# Shaping an antibody against a thioredoxin-like protein

A phenylalanine sits in a loop of our target, a thioredoxin-like fold domain-containing protein from Chloroflexota, offering a broad aromatic surface among smaller neighbours. What should an antibody bring to this region?

Here is the target: MNSETTAATEAAAGVAAGDTPPPPITLDIFITQHCGNCAYAHEVAADIRQRYPQIRVRLIDLQCTTEPIPEAVFATPTYLLNGRVWSLGNPSPTQIQETLATLCLH

And here is our starting antibody Fv: VH: EVKLEESGGGLVQPGGSLKLSCAASGFTFSKFAMSWVRQTPDKRLELVAATDSQERVKYYPDSVKGRFTISRDRAKNTLYLQMSSLKSEDTAMYYCTRGLYGFFYLFEYWGQGTLVTVSA VL: DIVMTQSQKFMSTSVGDRVTVTCKASQNIYKVVAWYQQKPGQSPKGLIYSASSRLSGVPDRFIGSGSGTDFTLTISNVQSGDLAEYFCQQYVLQPVTFGAGTKLELK

Predicted starting complex, target first:
Amino acid sequence: MNSETTAATEAAAGVAAGDTPPPPITLDIFITQHCGNCAYAHEVAADIRQRYPQIRVRLIDLQCTTEPIPEAVFATPTYLLNGRVWSLGNPSPTQIQETLATLCLH
Amino acid sequence: EVKLEESGGGLVQPGGSLKLSCAASGFTFSKFAMSWVRQTPDKRLELVAATDSQERVKYYPDSVKGRFTISRDRAKNTLYLQMSSLKSEDTAMYYCTRGLYGFFYLFEYWGQGTLVTVSA
Amino acid sequence: DIVMTQSQKFMSTSVGDRVTVTCKASQNIYKVVAWYQQKPGQSPKGLIYSASSRLSGVPDRFIGSGSGTDFTLTISNVQSGDLAEYFCQQYVLQPVTFGAGTKLELK
């Protein structure tokens, strides 16, 4: 199981054998501002944040970001789930539920 | 300028297989999303397969998922559709399409089509 | 799935007329609609994207409009080459879906 922990958390415990939490599920949604194709992506992000609070959802605006843009992102919106392309364009509600409900059962 | 030429259609029995080809020219093949769209005899249009310019992600609707596979040969500038477990409902004219640069599922150029007939 | 409804299957017109083809989406699709033209015996061709933006080579007499759920394609000064079938399409979310088409015929 992949995990990330902070040094501060382990130092506070004072015991060498601390559990690390499982890494967050990350959903990166690459968008541009004011595009009609991306308007629904904002609704998808809001819905996922509400229904799946353990998922870290980021809306990454290509016009504003300082981060390197992955090569797979050549149009918007593009959805990367844990760094891998999950959807080119907006996914259906069924696709969201089938994928994310399954991942979040763990 | 942009030219898309489909081939490989024909008459096939239910349960059979076909592989469609689309020869592309007049543009930089590796820069564009490509798709297969079919038109049934009643003229209805349906996207049946799409892939990004680098063939990293593929999309299929539920009606063909698990039966159809889209692929590219970038050296030959050719798009393919491997079809298996064919049903009578798959009878249609199959068009190769090139997307508008920077957009998903927006079909700017269409080939002349290749006819697939699935009959018992 | 989003249903795209073109309520008129056939429309009659004359050369020189102005005709409006309509398309209604079953939910808000913003302006994420395209229009395609299919002339008799030919493959489809893209006309309009983003509700109102013309694709390359499309004459100014093809005018797309609308937002939300109601969209139109207006053809001003209809020419004989415009006698074709017209399809709307949403591409806001998967699966992308098309209208059933509207065939424009001579009176």
């Amino acid at each position: 199981m992949n995990s990330e922990t902070t040094a501060a958390t382990e130092a506070a415990a004072g015991v060498a054998a601390g559990d690390t939490p499982p890494p967050p599920i990350t959903l990166d949604i690459f968008i541009t501002q004011h595009c009609g194709n991306c308007a629904y992506a904002h609704e998808v992000a809001a819905d996922i944040r509400q229904r799946y609070p353990q998922i870290r959802v980021r809306l990454i605006d290509l016009q504003c970001t300082t981060e390197p843009i992955p090569e797979a992102v050549f149009a918007t919106p593009t959805y990367l789930l844990n760094g891998r392309v999950w959807s080119l364009g907006n996914p259906s509600p069924t696709q969201i539920q089938e994928t994310l409900a399954t991942l979040c059962l763990h | 300028e942009v030219k898309l030429e489909e081939s490989g259609g024909g008459l096939v029995q239910p349960g059979g297989s076909l592989k469609l080809s689309c020869a592309a020219s007049g543009f930089t093949f590796s820069k564009f999303a490509m798709s297969w769209v079919r038109q049934t005899p009643d003229k209805r249009l349906e996207l049946v397969a799409a892939t990004d310019s680098q063939e990293r992600v593929k999309y299929y609707p539920d009606s063909v998922k698990g039966r159809f596979t889209i692929s590219r040969d970038r050296a030959k500038n050719t798009l393919y559709l491997q079809m298996s477990s064919l049903k009578s409902e798959d009878t249609a004219m199959y068009y190769c399409t090139r997307g508008l640069y920077g957009f998903f599922y927006l079909f700017e150029y269409w080939g002349q089509g290749t006819l697939v007939t699935v009959s018992a | 799935d989003i249903v795209m409804t073109q309520s008129q299957k056939f429309m009659s017109t004359s050369v020189g007329d102005r005709v409006t083809v309509t398309c209604k989406a079953s939910q808000n699709i913003y302006k994420v609609v395209a229009w395609y033209q299919q002339k008799p015996g030919q493959s489809p061709k893209g006309l309009i994207y983003s509700a109102s933006s013309r694709l390359s080579g499309v004459p100014d007499r093809f005018i797309g409009s609308g937002s939300g759920t109601d969209f139109t394609l207006t053809i001003s000064n209809v020419q004989s080459g415009d006698l074709a079938e017209y399809f709307c399409q949403q591409y806001v979310l998967q699966p992308v879906t098309f209208g059933a088409g509207t065939k424009l015929e001579l009176k």

HC and LC mark the antibody's heavy and light chains, each numbered sequentially; other residues belong to the target. All structures and binding effects are computed estimates that only experiments could confirm. We compare each step with the reference, the best design so far.

## 1. HC position 104

Changing HC Phe104 to Gln, in CDR-H3, is expected to hurt. An aromatic ring becomes a flexible amide, but neither design settles into a reliable pose, so contacts cannot tell us why.

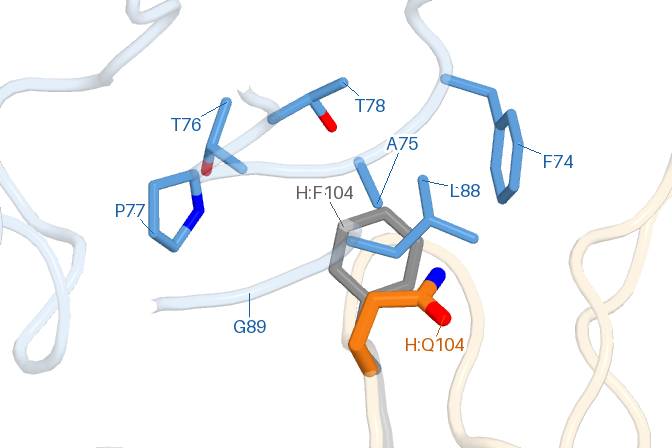
HC Phe104 to Gln, with the old side chain gray, the new one orange and target residues, including Phe74 and Leu88, blue. In every panel, a dashed line is a polar contact in that particular model; the discussion ignores those that don't recur across predictions.

## 2. HC position 104

HC Phe104 to Leu is disfavored by the calculation. Docking remains uncertain, though hydrophobicity alone seems not to replace the ring.

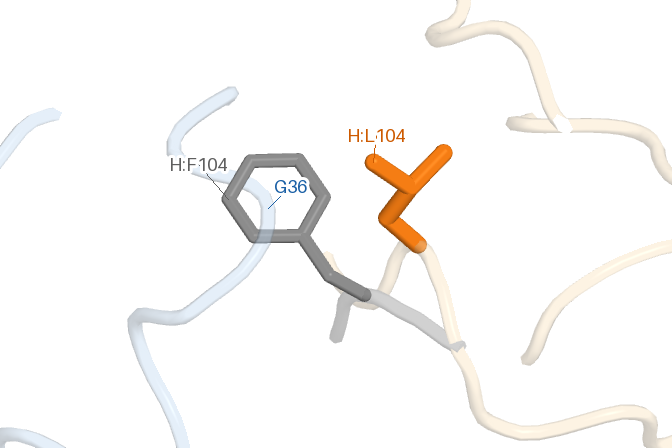
HC Phe104 to Leu with Gly36, the old binder overlaid on the new pose.

## 3. HC positions 53 and 105

Together, HC Ser53 to Val in CDR-H2 and HC Tyr105 to Trp in CDR-H3 are computed to be unfavorable. Both add hydrophobic bulk, and we cannot separate their effects.

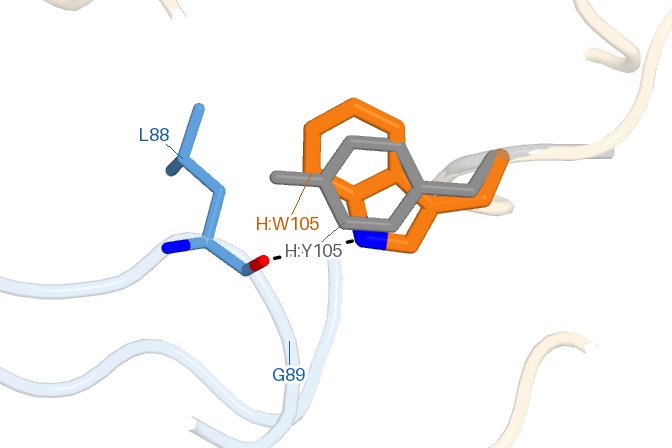
HC Tyr105 to Trp with Leu88 and Gly89.

## 4. LC position 30

In CDR-L1, LC Tyr30 to Leu is expected to hurt. Ring and hydroxyl both go, and we have no dependable pose to show which matters.

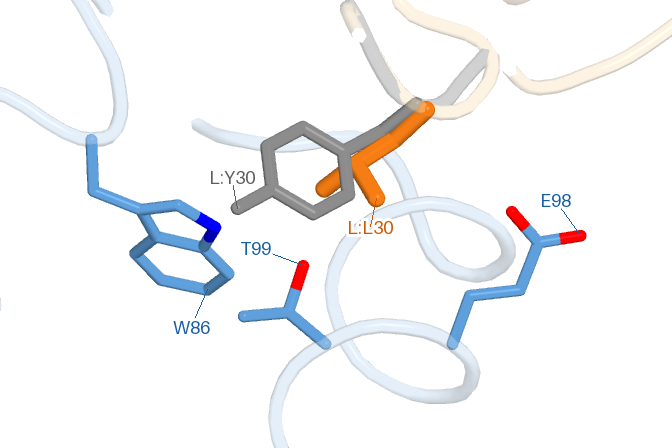
LC Tyr30 to Leu with Trp86, Glu98 and Thr99, the old binder overlaid on the new pose.

## 5. HC position 104

The calculation disfavors HC Phe104 to Thr. Placement is still unclear, but like Gln and Leu, Thr lacks a ring, which hints that a flat side chain matters.

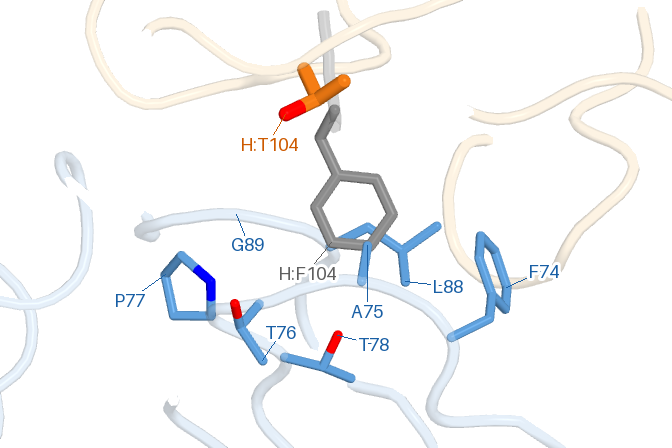
HC Phe104 to Thr with Phe74, Thr78 and Leu88.

## 6. LC position 32

LC Val32 to Glu, in CDR-L1, is computed to be roughly neutral. The added charge brings no settled pose, and we keep Val.

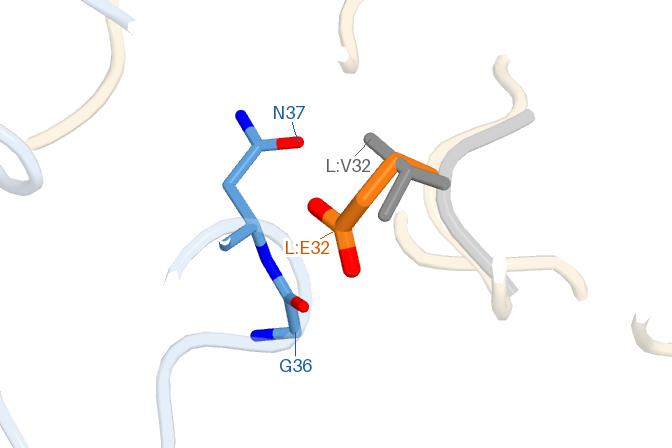
LC Val32 to Glu with Gly36 and Asn37.

## 7. LC position 94

Now take LC Gln94 to Asp, in CDR-L3, which is computed to be unfavorable. Asp is shorter and charged, and its side chain cannot donate hydrogen bonds, but the uncertain geometry leaves the cause open.

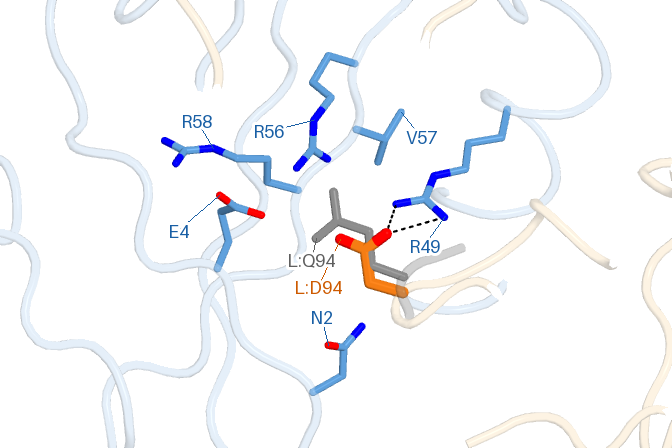
LC Gln94 to Asp with Arg49, Arg56 and Arg58, the old binder overlaid on the new pose.

## 8. HC position 56

HC Arg56 to Asn, in CDR-H2, is expected to make little difference. Removing this positive charge leaves docking unresolved, and Arg stays.

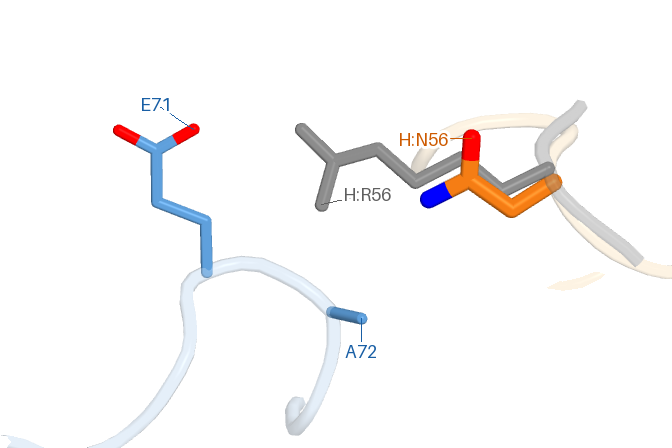
HC Arg56 to Asn with Glu71 and Ala72.

## 9. HC position 105 and LC position 30

Pairing HC Tyr105 to Asp with LC Tyr30 to Phe is disfavored by the calculation. One tyrosine becomes a small acid and the other loses its hydroxyl; either could be responsible.

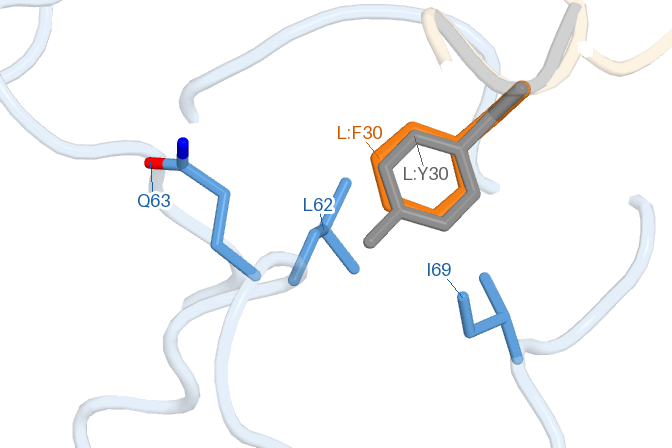
LC Tyr30 to Phe with Leu62, Gln63 and Ile69, the old binder overlaid on the new pose.

## 10. HC position 102

HC Gly102 to Ser is expected to hurt. CDR-H3 may need glycine's backbone freedom, though we have no trustworthy contacts to check. Our reference is still the starting design.

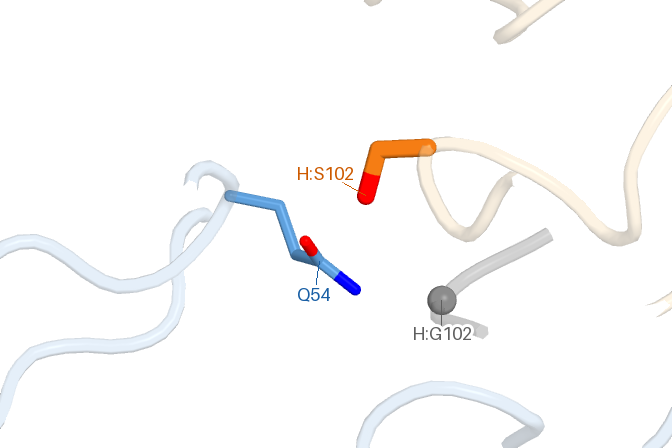
HC Gly102 to Ser with Gln54, the old binder overlaid on the new pose.

## 11. LC position 93

LC Leu93 to His, in CDR-L3, is favored by the calculation and becomes the reference. We now have a credible pose, with the histidine resting against Tyr40 on a helix and Asn90 in a loop. A flat, polar ring plausibly suits this aromatic and amide pairing better than leucine does.

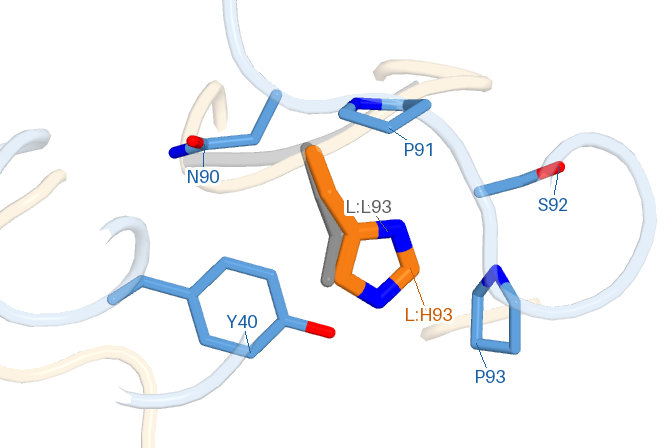
LC Leu93 to His with Tyr40, Asn90 and Pro93.

## 12. LC position 31

LC Lys31 to Asn, in CDR-L1, is expected to help, so we carry it forward. Lysine has no lasting contact, while asparagine grazes Gly36. A short, neutral amide may fit better beside the helix. However, the LC Tyr91 backbone loses its hydrogen bond to Asn37, so the contacts explain little of the gain.

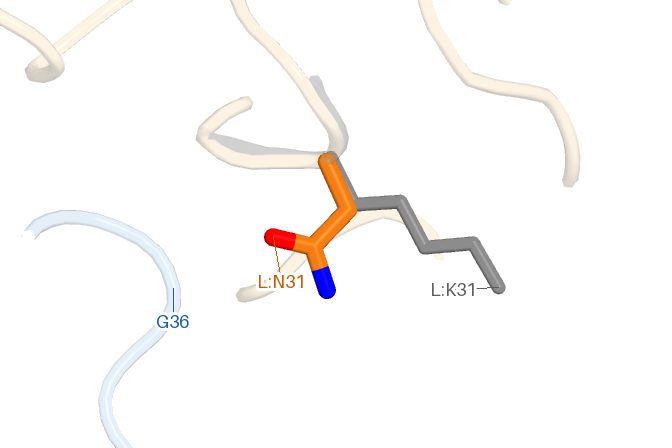
LC Lys31 to Asn with Gly36.

## 13. LC position 94

The calculation disfavors LC Gln94 to His. Both residues hydrogen-bond to the backbones of Leu88 and Asn90, but glutamine also bonds to Ser87 and Gln95. Histidine trades those bonds for packing against Pro91. Glutamine's long, flexible amide probably reaches partners that the rigid ring cannot, and we keep it.

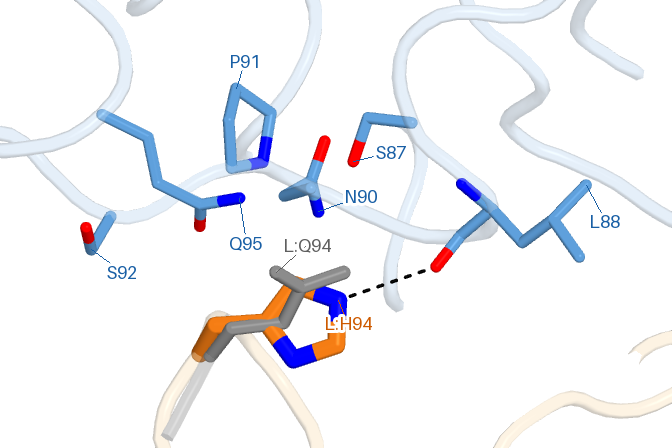
LC Gln94 to His with Ser87, Pro91 and Gln95.

## 14. HC positions 33 and 104

HC Ala33 to Met in CDR-H1, combined with HC Phe104 to His, is computed to be favorable, and both enter the reference. Alanine makes no consistent contact, whereas methionine reaches Phe74 and Leu88. Histidine preserves phenylalanine's packing against Phe74, Ala75, Leu88 and Gly89, and adds hydrogen bonds to Thr78 and the Pro77 backbone.

Unlike Gln, Leu and Thr, histidine keeps a ring while offering polar atoms. That may suit this spot, although we cannot divide the credit between the changes. Elsewhere, LC Tyr91 regains its bond to Asn37, and LC Gln94 loses its bond to the Leu88 backbone.

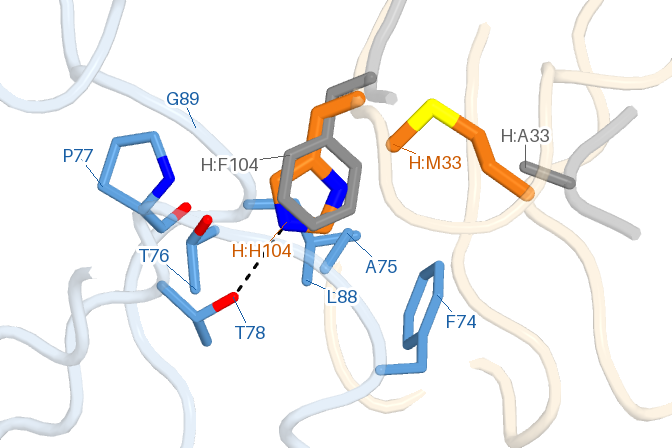
HC Phe104 to His and HC Ala33 to Met with Phe74, Pro77, Thr78 and Leu88.

## 15. HC position 105 and LC position 32

HC Tyr105 to Met together with LC Val32 to Phe is expected to hurt badly. Tyrosine packs against Leu88 and hydrogen-bonds to its backbone; methionine, with no hydroxyl, only brushes it. Phenylalanine meets Gly36 and Asn37 just as valine does, despite its extra bulk.

HC Met33 also loses Phe74 and Leu88, and LC Tyr91 loses its Asn37 bond. In return, LC His93 reaches Pro93 and LC Gln94 recovers its Leu88 bond, apparently too little to compensate. Either change could drive this rearrangement, and we keep neither.

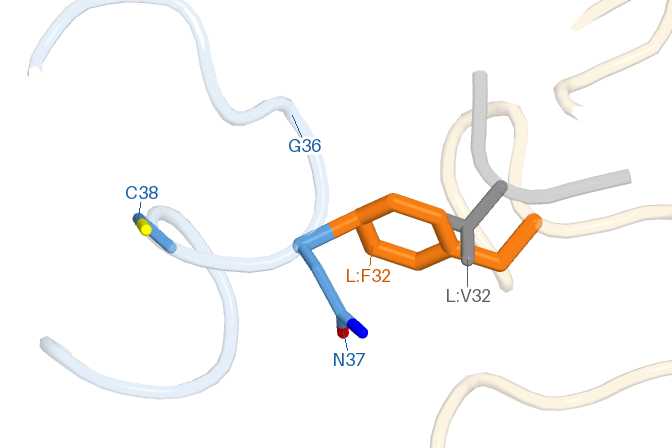
LC Val32 to Phe with Gly36, Asn37 and Cys38.

## 16. LC position 32

LC Val32 to Ala is favored by the calculation and becomes the reference. Alanine gives up Gly36 but keeps Asn37, against which LC Tyr91 and LC Val92 now pack too. HC Gly102 gains a backbone-to-backbone hydrogen bond with Thr76. We can infer that a smaller side chain lets neighbouring loops settle closer; the neutral result for Glu comes from a design without a settled pose.

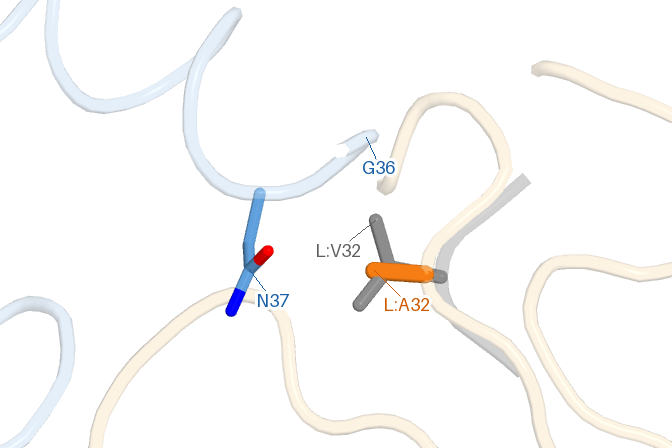
LC Val32 to Ala with Gly36 and Asn37.

## What this target wants

Our best design carries HC Met33 and His104 with LC Asn31, Ala32 and His93. It has a confident modelled interface and is computed to be far more favorable than the start.

Here is its sequence: VH: EVKLEESGGGLVQPGGSLKLSCAASGFTFSKFMMSWVRQTPDKRLELVAATDSQERVKYYPDSVKGRFTISRDRAKNTLYLQMSSLKSEDTAMYYCTRGLYGFHYLFEYWGQGTLVTVSA VL: DIVMTQSQKFMSTSVGDRVTVTCKASQNIYNAVAWYQQKPGQSPKGLIYSASSRLSGVPDRFIGSGSGTDFTLTISNVQSGDLAEYFCQQYVHQPVTFGAGTKLELK

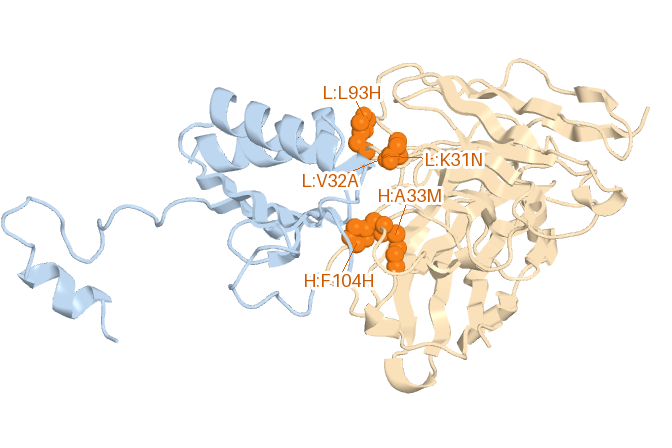
The final complex, target pale blue and binder pale orange, with side chains that differ from the start as orange spheres.

Around Phe74 and Leu88, the predictions favor a ring at HC 104, with histidine also bonding to Thr78. Its companion change, hydrophobic HC Met33, ends up against Leu88, as does the unchanged HC Val57. They also favor keeping HC Gly102 and Tyr105, which bond to the target's backbone.

Along the helix, they favor compact side chains: LC Ala32 against Asn37, and LC Asn31, now bonded to the Gly36 backbone. LC Tyr30 supplies a ring against Tyr40 and a hydrogen bond to Glu43. In CDR-L3, the preference is for a polar ring at LC 93, against Tyr40 and Asn90, and a long amide at LC 94, reaching Ser87 and Gln95.

The predictions argue against removing the ring at HC 104 or LC 30, or replacing HC Gly102 or LC Gln94. Replacing HC Tyr105 and putting Phe at LC 32 also look risky, though we see those only in paired changes.